The target is Maf, a bacterial protein annotated as a septum formation inhibitor. The site is a largely hydrophobic surface formed by several strands and a neighboring helix, with positively charged side chains around it. The binder is an 83-residue minibinder.

Target sequence: MREISSLGQFILASKSPRRKEILNNIGLNFKVYSSKIDETEFKKYSPKISATLCAEKKAKAVSQVFVNNFIIAADTIVSIKGVILGKPKNEAESYEMLKMLSGKSHKVITGVSVCKKNENLKNLFALLQK

Starting binder: MSKKKKAKYVVAELIEDGNVLGTYEVDEEDYDDSIPPQILALAALDSYYSQGKSGPKKIKVVIKGKKKKAVVELYDENFEELN

The two are predicted to dock like this:
Amino acid sequence: MREISSLGQFILASKSPRRKEILNNIGLNFKVYSSKIDETEFKKYSPKISATLCAEKKAKAVSQVFVNNFIIAADTIVSIKGVILGKPKNEAESYEMLKMLSGKSHKVITGVSVCKKNENLKNLFALLQK
Amino acid sequence: MSKKKKAKYVVAELIEDGNVLGTYEVDEEDYDDSIPPQILALAALDSYYSQGKSGPKKIKVVIKGKKKKAVVELYDENFEELN
Repeated sequence: MREISSLGQFILASKSPRRKEILNNIGLNFKVYSSKIDETEFKKYSPKISATLCAEKKAKAVSQVFVNNFIIAADTIVSIKGVILGKPKNEAESYEMLKMLSGKSHKVITGVSVCKKNENLKNLFALLQK
Repeated sequence: MSKKKKAKYVVAELIEDGNVLGTYEVDEEDYDDSIPPQILALAALDSYYSQGKSGPKKIKVVIKGKKKKAVVELYDENFEELN
């Protein structure tokens, strides 16, 4: 089992103040670096797949810059009945979203990727809030 | 897989003073022991705080569903002073 301290300094591939605060409170040795990726390409997938692939894309992009660090990325989405929610563009879309909400229960899904260049780590998972 | 062991999850429980604040699941097949427990704790806490909860607390993250149970403790006053 690898000790977290033996993994060196992590790179958090996120500008999220919340994620920075969490990692500070956990006591992880990290610094922040994120790069832009086109997140719209992932909206065509299921919520679980969309969140994990988006996180993976973010982590892999940063790993090309920081080749000797473990990279952590995450992506959180909200879904109802398997549909990823976006902001409605017009009243028709708003009505459709309200109809979907009336049957209820939405899910918050967080995809996580941990990677390092030149290491074949299968560290990609989705976290589902119960 | 057998019908009796169909739903296998690694579970992160957020605990404060013995009370479960939230429960989070990852499919067991997607989480192996090479992933440090701090990473799963980050994901669980990120989800928890995204719902408008107050800032850091003395929360333990207890990770279950693997052979080794893991506990990640948060420090409300963890100073990482830079020299």

All structures and binding effects here are model predictions, and experiments might tell a different story.

At the start, the binder's second strand makes backbone hydrogen bonds with target L128 and K130, a loop passes over target N123 and F125, and a helix lies across target R18, R19 and I22. Each trial makes two mutations in the incumbent, the best binder so far.

The first trial combines E25D and Q38Y. Binder E25 forms a salt bridge with target K130, while Q38 touches target I4 and I26. Predicted affinity shows no real departure from the incumbent. The shorter aspartate loses the bridge but keeps its backbone bond to target L128, and the tyrosine reaches target F10 and L28. Gains and losses may cancel, and neither mutation is kept.

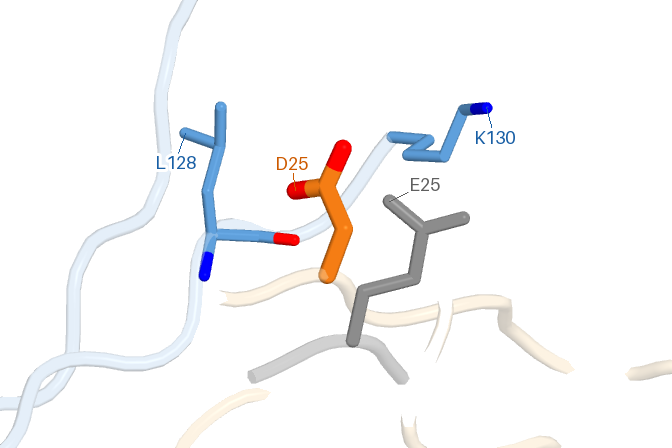
E25D near target L128 and K130, with the old side chain gray, the new one orange and target residues blue. In every panel, a dashed line is a polar contact in that particular model; only those that persist from model to model count as bonds in the text.

Next come T23Y and A41Y. Binder T23 bonds through its backbone to target K130, and A41 only grazes target I26. This variant is expected to bind about as well as the incumbent, which stays. Y23 moves its backbone bond to target Q129 and Y41 meets target I22 and I26, so there seems to be room for both rings but no net reward.

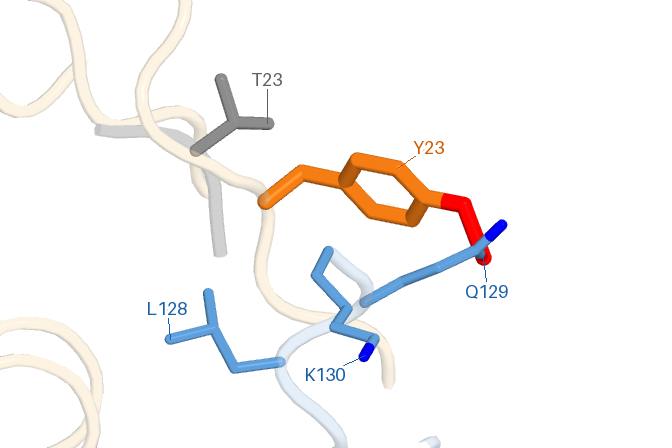
T23Y beside target L128, Q129 and K130.

The third trial pairs I39F with D46G. In the binder's helix, I39 nestles against target I72, V114 and F125, while D46 forms salt bridges with target R18 and R19. Here the prediction is far weaker binding, and the variant cannot be placed reliably. The ring may crowd a snug spot, and glycine both removes the charge and tends to loosen helices. Either could be responsible.

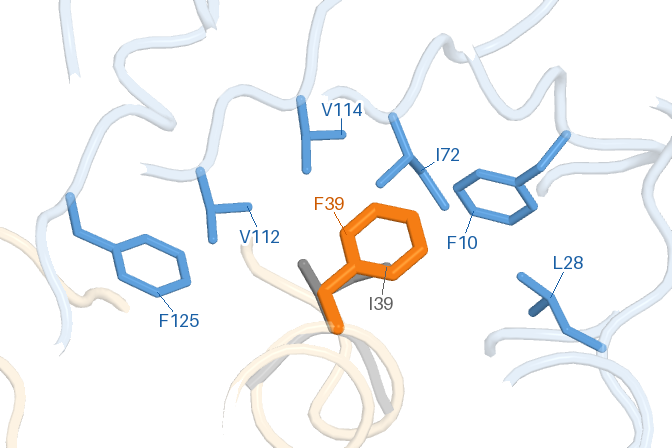
I39F, laid onto the earlier design's pose, among target F10, I72, V114 and F125.

E25N and I39R alter the binder's bridge to target K130 and that same hydrophobic contact. Should they be adopted, the target is expected to be held far more weakly. Again, no dependable binding mode emerges. Since the first trial lost the bridge without evident harm, the likelier cause is arginine's charge among greasy side chains.

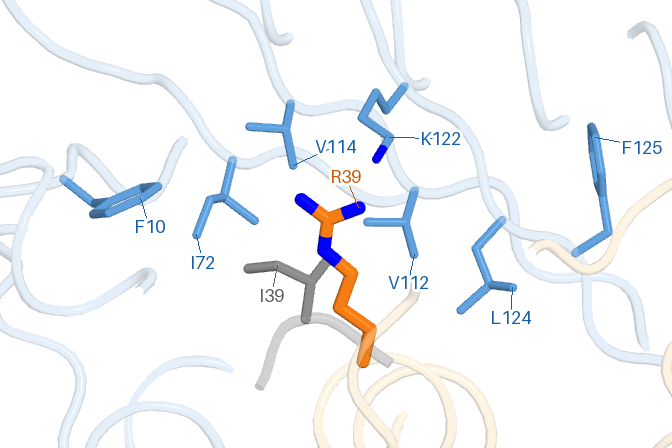
I39R among target F10, I72, V112, V114 and F125.

I35H changes a binder loop residue resting on target N123 and F125, and D46W replaces the partner of the target's arginines. The pair is predicted to leave the binder gripping less tightly. The binder shifts, H35 loses target F125, and W46 spreads over target L12, I22, L23, I72 and A74. That extra hydrophobic contact apparently cannot make up for the lost salt bridges and the loop change.

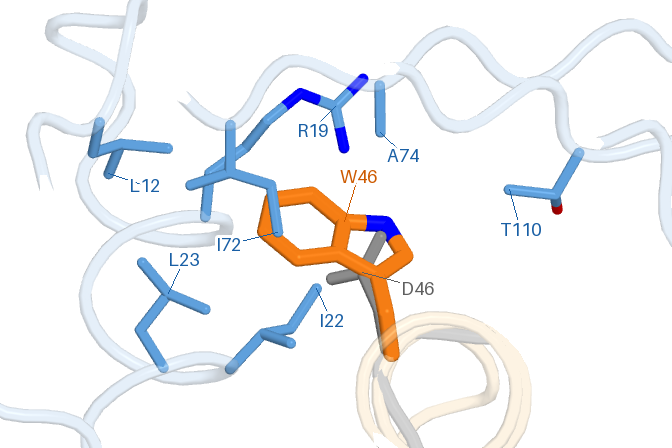
D46W near target L12, R19, I22 and I72, with the old binder laid onto the new pose.

D27T replaces a binder residue bridging to target K48, while E80D changes one with no lasting target contact. Predicted affinity is essentially unchanged, so the incumbent stays. Neither new residue engages the target. The bridge looks dispensable, perhaps because binder D30 also pairs with that lysine.

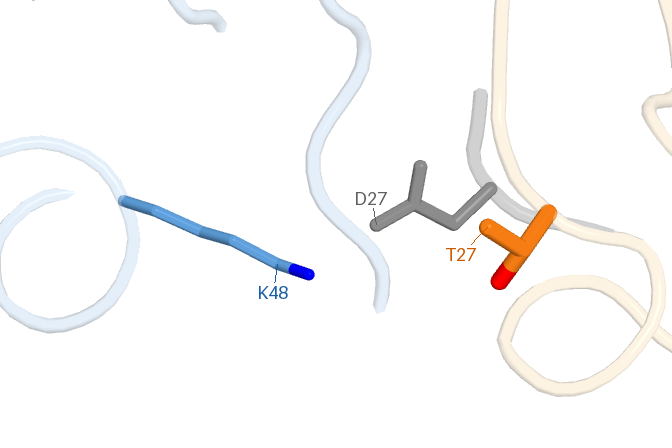
D27T beside target K48.

D27E revisits that bridge, together with A44F at a binder position that just brushes target L127. This variant is predicted to bind less avidly than the incumbent. E27 hardly reaches target K48, and F44 meets target A126 while binder I35 and I39 lose target F125. Given the previous trial, the bulky ring disturbing the nearby fit is the more plausible explanation.

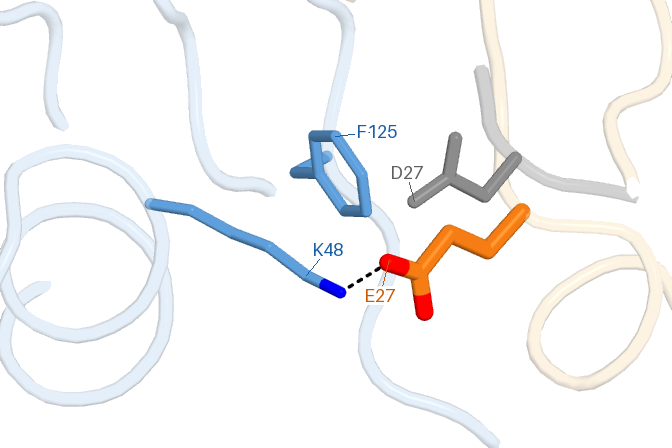
D27E near target K48 and F125.

Y9K and K57V change two binder residues that make no consistent contact with the target. Computed binding is about the same. The replacements also stay clear of the target, which probably explains the tie, and neither is kept.

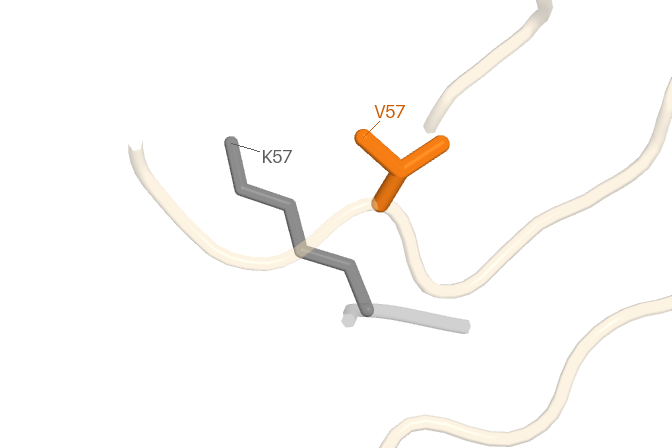
K57V, with no target residue close enough to draw.

The ninth trial tries D30E and L74Y. Binder D30 contacts target K48 and F125, and L74 leans on target I26. With these adopted, the target is predicted to be held more tightly, and the variant becomes the incumbent. E30 keeps its contacts and adds a hydrogen bond to the backbone of target A126, while Y74 covers target I22 and N25. Longer reach may help at both positions, though the credit cannot be divided.

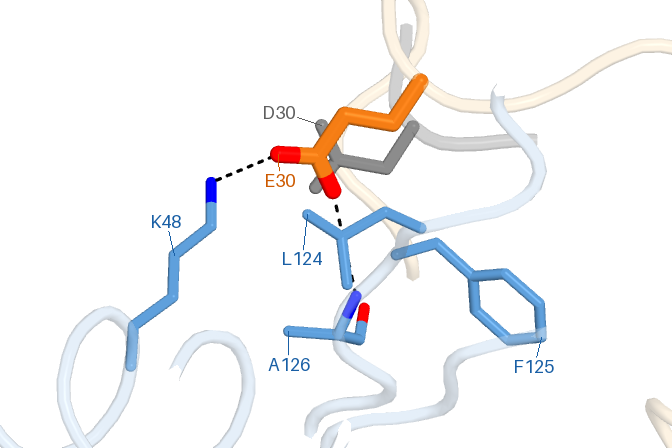
D30E with target K48, L124, F125 and A126.

Q51M and Y74I follow. Binder Q51 hydrogen-bonds to target H106 and Q129, and Y74 has the contacts just described. The modelled result is a looser grip. Methionine touches target V78, H106 and V108 but cannot replace the amide's hydrogen bonds, and isoleucine trades target I22 for I26. Either loss could matter.

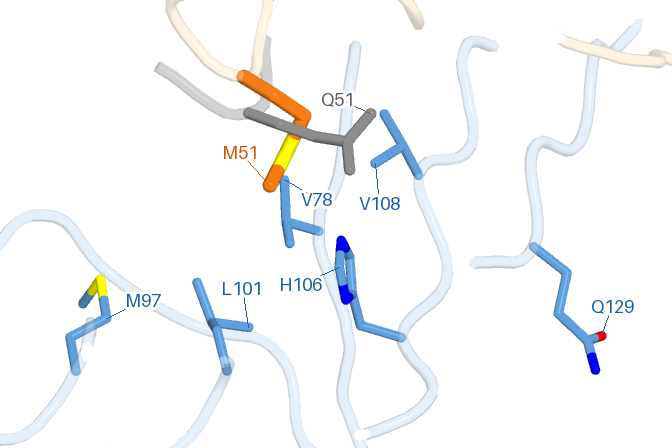
Q51M near target V78, H106, V108 and Q129.

A41L enlarges the binder alanine that skims target I26, and N78D changes a loop residue that keeps away from the target. Predicted affinity declines from the incumbent's. L41 now meets target I26, but binder V72 loses it, and D78 stays unengaged. Tyrosine was tolerated at position 41 earlier, so size alone is a poor explanation, and the contacts leave the cause open.

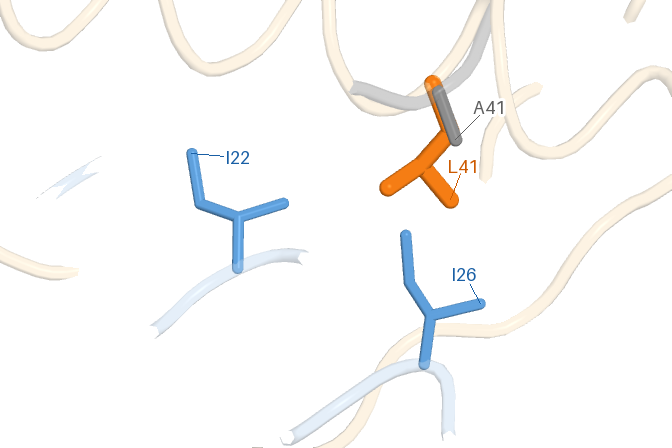
A41L beside target I22 and I26.

E30R and Y74H replace the binder's partner for target K48 and its ring over target I22 and N25. The variant is predicted to bind less avidly. R30 finds a hydrogen bond to target T52 but gives up the salt bridge, and H74 retains only target N25. Positive charge near a lysine and reduced coverage of the target's helix may both contribute.

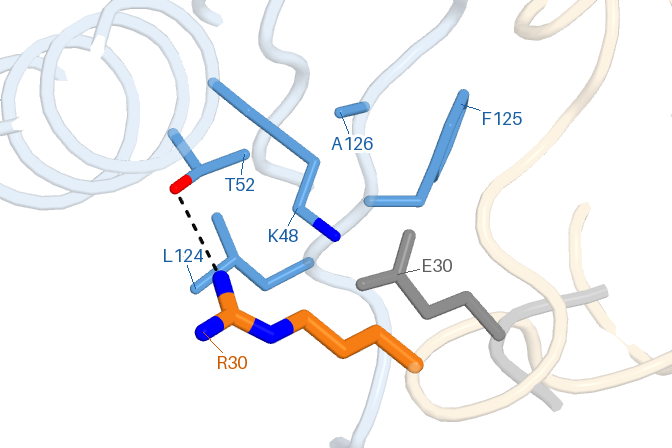
E30R near target K48, T52, L124 and F125.

Next are I35L and L42F. In the incumbent, binder I35 touches target F125, and L42 lies against target R19, I22 and L23. This time the prediction is stronger binding, and both mutations are carried forward. L35 moves to target L121 and N123, while F42 keeps the leucine's partners and extends to target I72 and A74. The pair plausibly fills the hydrophobic surface more completely.

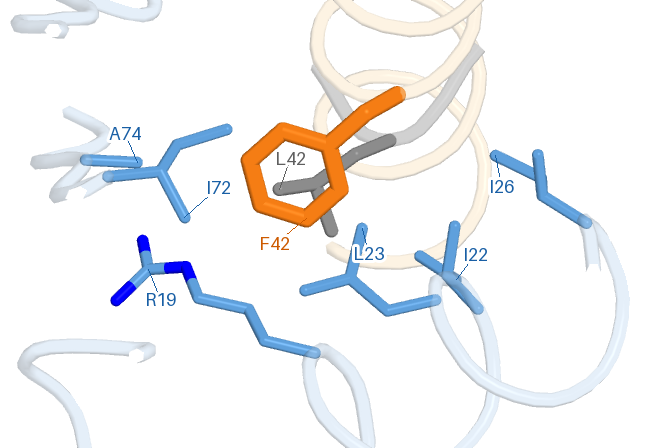
L42F among target R19, I22, L23, I72 and A74.

D32N alters a binder residue whose backbone bonds to target N123, and Y49F removes the hydroxyl from a ring lying on target R18 and I22. The pair is predicted to tighten the hold, making this the new incumbent. N32 adds a hydrogen bond to the backbone of target K122, and F49 keeps the same neighbors. An amide can donate a bond that a carboxylate cannot, which may explain the gain, although neither mutation is tested alone.

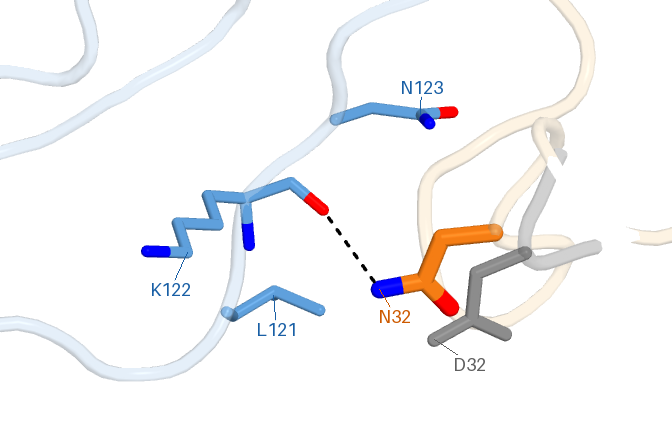
D32N beside target L121, K122 and N123.

N19K and E80K put lysines at two binder positions with no stable target contact. They are expected to leave the binder holding on just as tightly. Neither lysine engages the target, so the added charge seems to matter little here, and the incumbent stands.

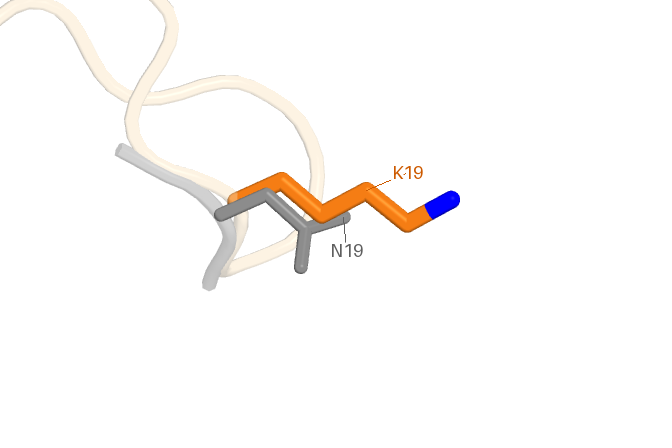
N19K, with no target residue near enough to show.

P36R replaces a binder proline resting on target L7, and A44K the alanine at the edge of target L127. Predicted affinity falls far below the incumbent's. The binder shifts, R36 meets target I4, and K44 only skims target A126, while binder T23 loses its backbone bond to target K130. Losing the rigid proline or crowding position 44 with a long, charged side chain could each unsettle the fit.

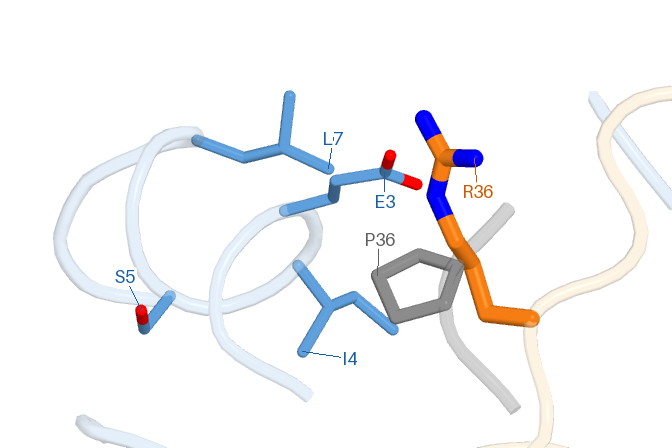
P36R near target E3, I4, S5 and L7.

The best design overall comes from the fourteenth trial. It carries D30E, D32N, I35L, L42F, Y49F and L74Y, and is predicted to bind far better than the start, with a confidently modelled interface.

Final binder: MSKKKKAKYVVAELIEDGNVLGTYEVDEEEYNDSLPPQILAFAALDSYFSQGKSGPKKIKVVIKGKKKKAVVEYYDENFEELN

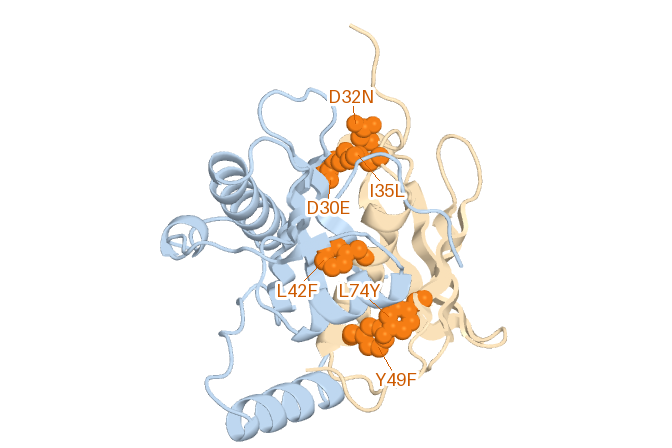
The final complex, with the target pale blue, the binder pale orange and side chains that differ from the start as orange spheres.

For this target, the predictions favor a well-fitted hydrophobic center: binder L35 and I39 near target V114, F42 reaching target I72 and A74, and aromatic rings at binder positions 49 and 74 over target I22. Around it, they favor acids at binder positions 30 and 46, facing target K48 and the R18 and R19 pair, and hydrogen-bonding amides at 32 and 51. Binder T23 and E25 secure the strand through backbone bonds, and their side chains appear more forgiving.

The predictions argue against a ring or positive charge at binder position 39, removing the acid at 30 or 46, enlarging A44 and replacing P36, with the caveat that every mutation came with a partner. Extra contacts alone promise little, especially when they come at the cost of the binder's existing fit.